A nanobody against an alphaproteobacterial 4,5-dioxygenase

This site on a 4,5-dioxygenase from Alphaproteobacteria posed a mixed chemical problem. Hydrophobic side chains lay close to acids, histidines and exposed backbone, so a binder had to cover nonpolar surface while finding partners for the polar groups it buried. All structures and binding outcomes here were computed, not measured.

The target sequence was MDTVESSVIFGYHAHTNFDLDVRDTAVALREEIGKRFDVTLGRVWDKPVGPHLKPMFQVAFTPEQFDKVVPWLMVNHQGLSIFIHPETGDEVQDHRDNALWINEKIGIDIGGLG

The starting nanobody, the first lead, was QVQLVESGGGSVQAGGSLRLSCAASGYTFSINRIGWFRQAPGKEREGVAALRTSDGTTYYADSVKGRFTVSLDNAKNTVYLQMNSLKPEDTALYYCAAYVVMKYDFDYPKGSLYWGQGTQVTVSA

Numbering runs sequentially along each chain, not by an antibody scheme. Mutations were all in the binder, and each candidate was made from the current lead and compared with it.

With N32L and Y99Q installed, the nanobody was predicted to be a far inferior binder. N32 in CDR1 had rested against target T62, while Y99 in CDR3 had covered target F10, G11, F61, T62 and E87. The candidate could not be docked reliably. Losing the ring was a plausible cause, though N32L may have contributed.

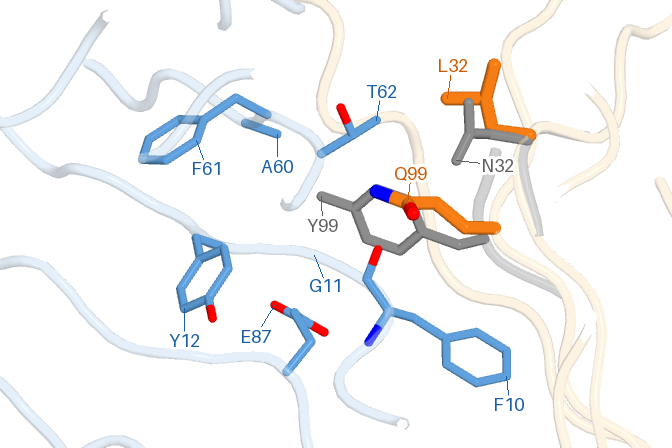
Y99Q and N32L laid onto the earlier pose near target F10, F61 and T62, with old side chains gray, new ones orange and target residues blue. In every panel, a dashed line is a polar contact in that particular model; the discussion ignores those that don't recur across predictions.

As for D105S in CDR3, the modelled binder ended up binding about as well as before. D105 had made a backbone-to-backbone hydrogen bond with target L41. Serine kept this and paired with target R43 too, but binder F106 lost its own backbone bond to R43. Gain and loss may have cancelled, and the lead stayed unchanged.

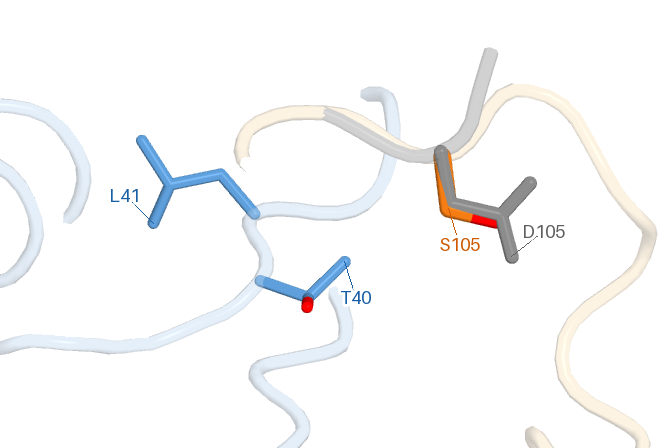
D105S beside target T40 and L41.

Carrying G111L and L113V, both in CDR3, the binder was expected to attach far less firmly. G111 had only grazed target H13 and E87, and binder L113 had leaned on target F10 and E87. No trustworthy pose emerged. Leucine may have crowded the space at glycine, or the shorter valine may have fallen short of F10.

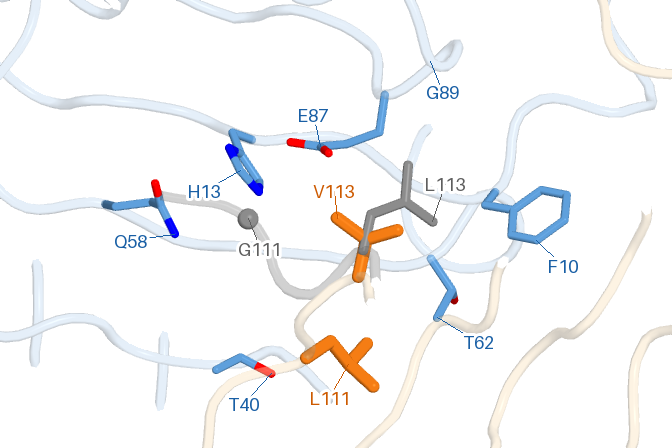
G111L and L113V laid onto the earlier pose near target F10, H13, Q58 and E87.

Introducing Y99F and Y104M into CDR3 decreased the predicted affinity. Phenylalanine kept the tyrosine's packing but lacked its hydrogen bond to the backbone of target F61. Methionine gave up Y104's contact with target L41, and binder K103, D105 and F106 lost backbone bonds to target L41 or R43. That loosening probably outweighed new packing by binder V101.

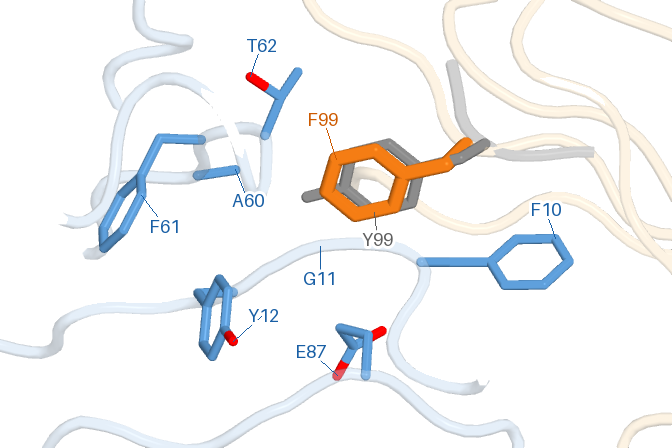
Y99F among target F10, G11, F61, T62 and E87.

Against the target, the G35L and K103S form was predicted to perform far worse than the current lead. G35 in CDR1 had sat at the fringe of target F10, and K103 in CDR3 had hydrogen-bonded to the backbone of target G34 and L41. With no dependable pose to inspect, crowding by leucine and loss of the lysine's reach both remained possible causes.

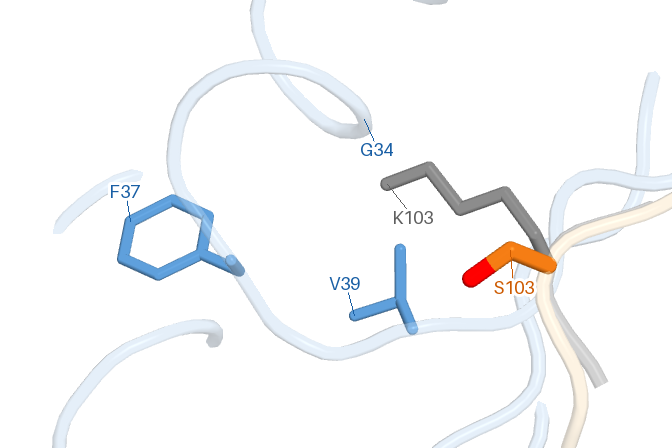
K103S near target G34, F37 and V39.

For Y99F with F106D, the model indicated improved binding, and this candidate became the current lead. F99 still covered target F10, G11, F61 and T62, so the hydroxyl seemed dispensable. At CDR3 position 106, a backbone bond to target R43 gave way to a glancing contact, while framework R45 gained packing against target G89. An acid near R43 could be electrostatically helpful, but no salt bridge appeared, and neither mutation could take sole credit.

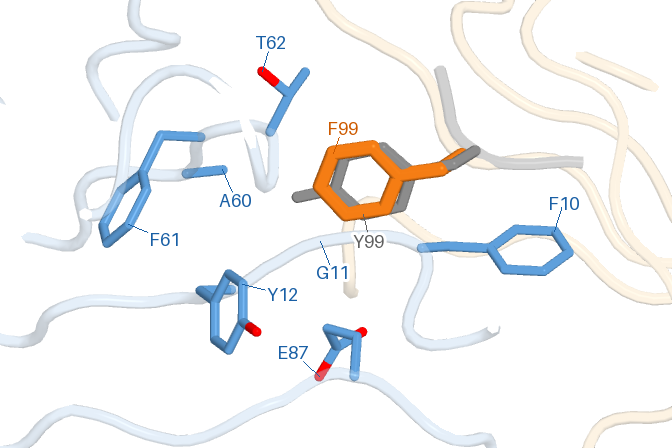
Y99F beside target F10, G11, F61 and T62.

With R33G and G35T installed in CDR1, the candidate proved a much poorer binder in the prediction. R33 had lain across target F10 and P63 and formed a salt bridge with target E64. Glycine could supply neither the long aliphatic stem nor the charge, and binder R52 also lost its packing against E64. Threonine's new contact with F10 was apparently no compensation.

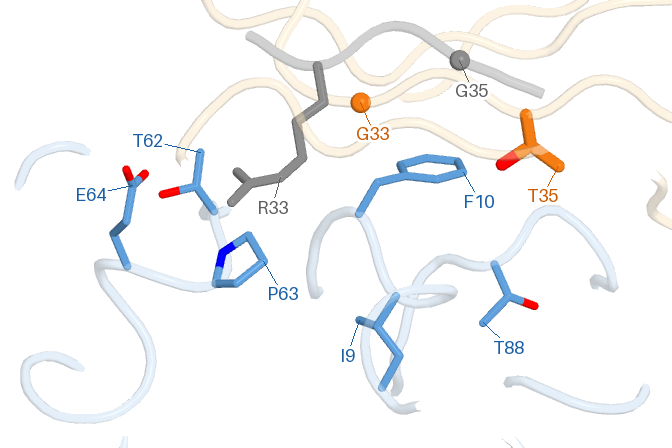
R33G and G35T near target F10, P63 and E64.

As for D105S, now in the Y99F and F106D background, the binder ended up with better predicted binding, and the mutation was carried forward. Serine again extended the backbone pairing from target L41 to R43. This time residue 106 had no bond to R43 to surrender, which may explain why the same mutation now paid off.

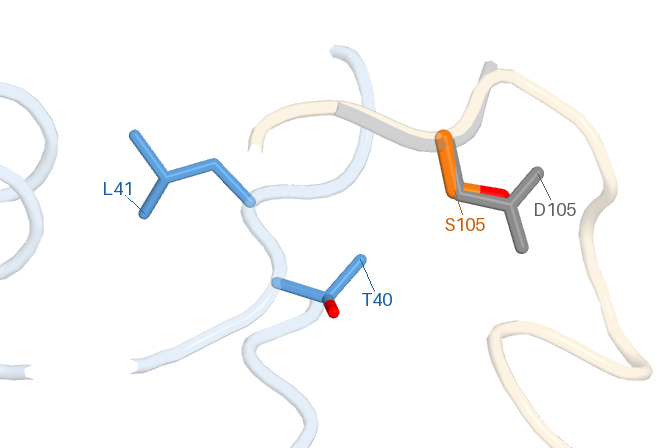
D105S next to target T40 and L41.

Carrying G35A and K103R, the binder was expected to attach less firmly. Arginine preserved the lysine's bonds to target G34 and L41 and added packing against G34, while alanine reached target F10. However, binder A50 lost contact with F10, and framework F37 with target T88. Even a methyl group at position 35 may have shifted its neighbours, although K103R could not be excluded.

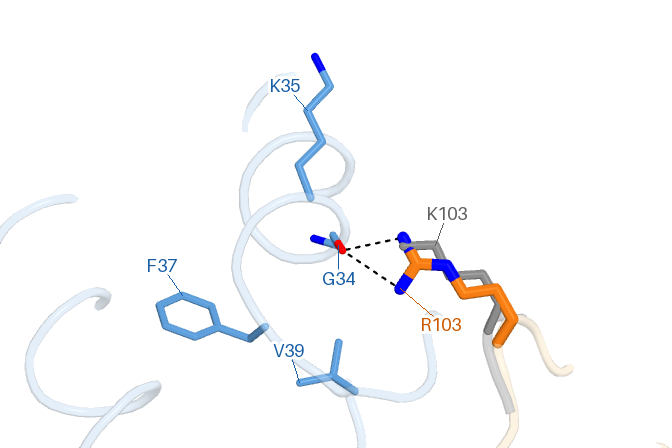
K103R near target G34, K35 and V39.

Introducing F99S sharply decreased the computed affinity. Of the patch formed by target F10, G11, F61 and T62, serine reached only F10, and framework R45 lost a hydrogen bond to the backbone of target G89. This single mutation suggested that the patch needed a broad ring, consistent with the earlier result for glutamine.

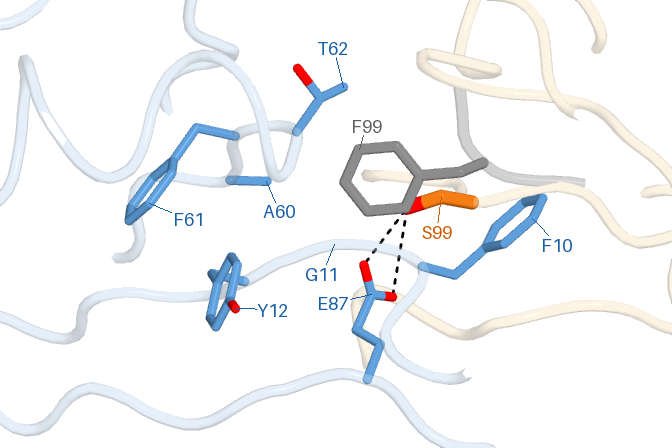
F99S among target F10, G11, F61 and T62.

The Y104M and S105P form was predicted to perform far worse than the current lead. Methionine again found no stable contact in place of the tyrosine's with target L41. Proline touched L41, but the serine's backbone bonds to target L41 and R43 vanished, as did binder K103's to L41. Proline has no amide hydrogen to donate, which probably suited this strand edge poorly.

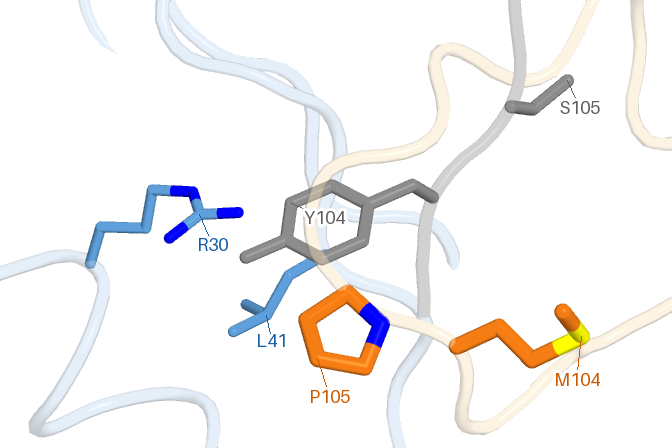
S105P and Y104M near target R30 and L41, with the old binder laid onto the new pose.

For S105E, the model indicated severely impaired binding. Glutamate settled against target T40, and the backbone pairing of binder residues 103 and 105 with the target strand was lost. Since aspartate had been tolerated here, charge alone seemed an unlikely explanation. The longer side chain may have pulled the loop out of register.

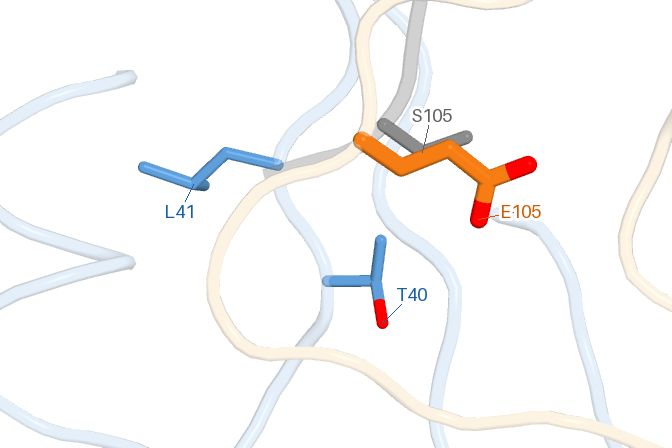
S105E beside target T40 and L41.

With M102L and Y104I installed in CDR3, the nanobody was predicted to be a greatly inferior binder. Leucine kept the methionine's backbone bond to target T40, and isoleucine still met target L41, although framework R45 lost its bond to target G89. These contacts did not explain so large a drop.

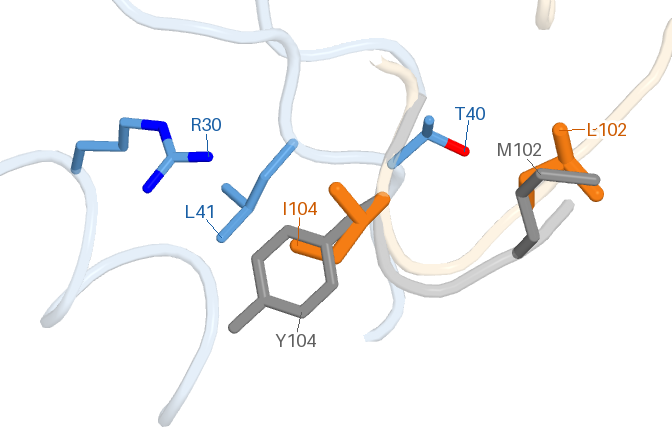
Y104I and M102L near target R30, T40 and L41.

As for M102K with P109D, both in CDR3, the modelled binder ended up binding better and became the current lead. Lysine simply kept the backbone bond to target T40. P109 had by then only skimmed target H13 and Q58, whereas aspartate hydrogen-bonded to target H52 and H95, bonded to H13 through its backbone and nestled against P51. Histidines can donate hydrogen bonds to a carboxylate, and binder K110 gained a salt bridge with target E91, perhaps offsetting that acid's closeness to D109. The contacts pointed to P109D, but it was never tested alone.

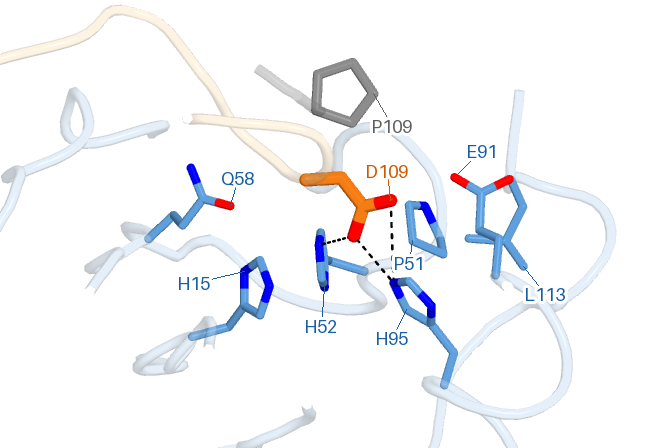
P109D among target P51, H52, E91 and H95.

Carrying R52P and G111A, the binder was expected to attach much less firmly. Proline removed the salt bridge and packing that R52 in CDR2 had made with target E64. Alanine lost the backbone bonds that G111 had by then formed with target H13 and Q58, perhaps because the loop needed glycine's small size or flexibility. Either loss could have been costly.

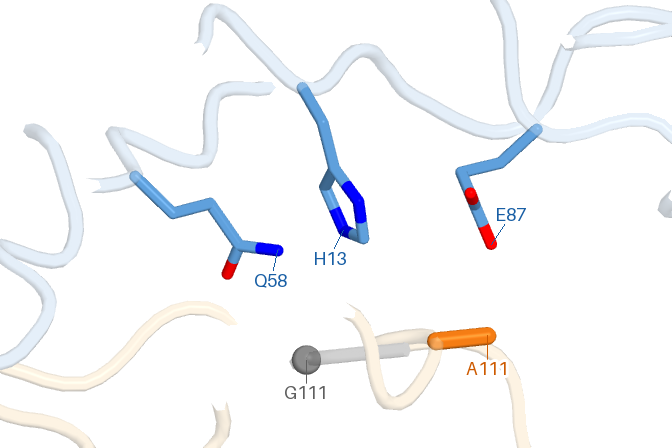
G111A near target H13, Q58 and E87.

Introducing Y59F and Y104P greatly decreased the predicted affinity. In CDR2, Y59 had rested on target S7 and V8, and phenylalanine kept only S7. Proline lost Y104's contact with target L41, and several framework contacts with target G89 and D90 disappeared. Stiffening the loop beside the strand edge may have hurt, but the two effects could not be separated.

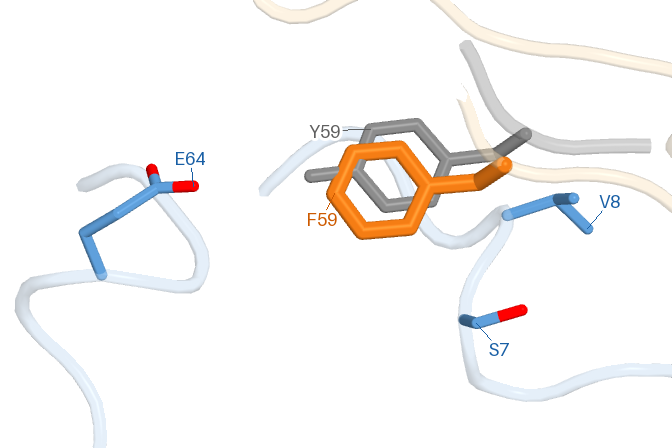
Y59F near target S7, V8 and E64.

The D106F form, which restored the starting residue, was predicted to perform far worse than the current lead. Both side chains made only marginal contact with target R43 and W45, though framework E44 and R45 lost interactions with target D90 and G89. The single mutation showed a preference for aspartate in this background that direct contacts did not explain.

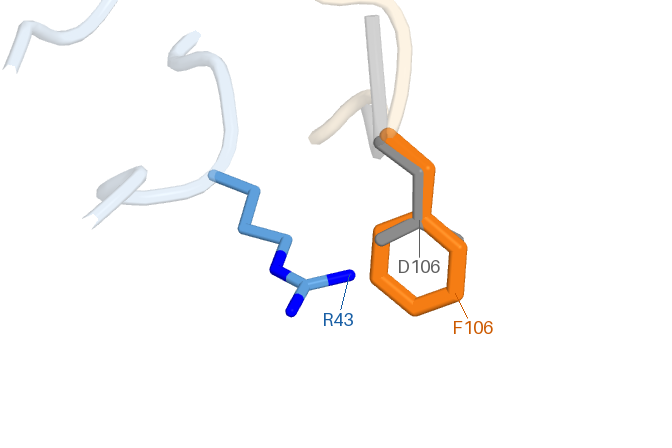
D106F beside target R43.

For R33K, the model indicated strongly impaired binding. Lysine still touched target F10, but it hydrogen-bonded to the backbone of target S7 and I9, abandoning P63 and the salt bridge with E64. Framework contacts with target G89 and D90 also fell away. Positive charge was apparently not enough, and arginine's length and flat guanidinium group probably mattered.

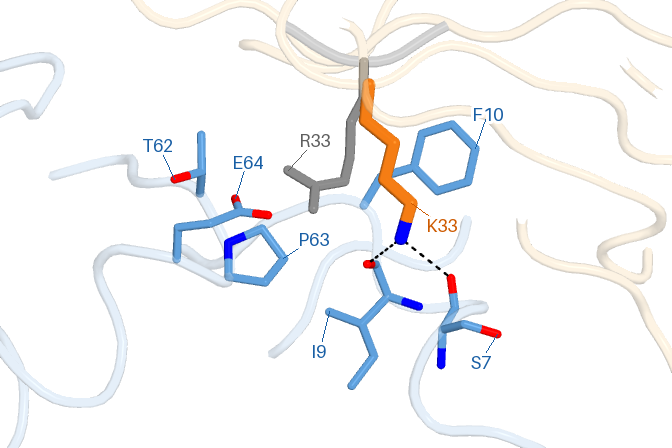
R33K among target S7, I9, F10, P63 and E64.

The best design overall carried Y99F, M102K, D105S, F106D and P109D. It had a confidently modelled interface and was predicted to bind far better than the starting nanobody.

Its sequence was QVQLVESGGGSVQAGGSLRLSCAASGYTFSINRIGWFRQAPGKEREGVAALRTSDGTTYYADSVKGRFTVSLDNAKNTVYLQMNSLKPEDTALYYCAAFVVKKYSDDYDKGSLYWGQGTQVTVSA

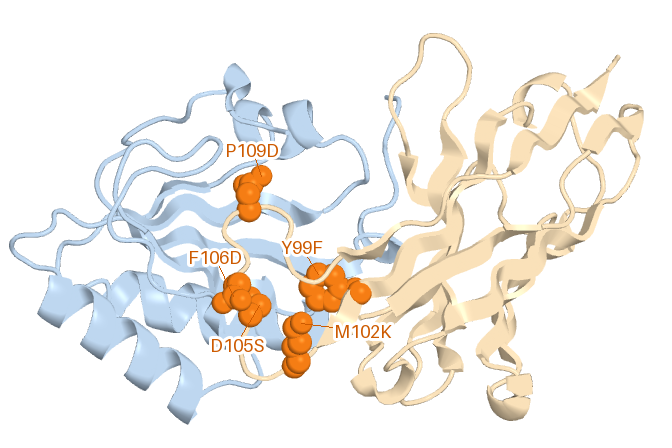
The whole final complex, with the target pale blue, the binder pale orange and side chains that differ from the start as orange spheres.

The predictions favored a binder that enclosed target F10, using an aromatic ring at position 99 supported by R33, F37, A50 and L113. They favored arginine at 33, bridging to target E64 alongside binder R52. Along the target strand from T40 to R43, they favored backbone pairing through binder residues 102, 103 and 105, with a small serine at 105, tyrosine retained at 104 and aspartate at 106. At the target's histidines they favored an acceptor such as D109, next to K110 for target E91, although that gain came together with M102K.

The predictions disfavored a small polar residue at 99, lysine at 33, glutamate or proline at 105 and phenylalanine at 106. Every candidate that replaced binder G35, Y104 or G111 also fared worse, but each carried a second mutation, so the case for keeping those residues was suggestive rather than proven.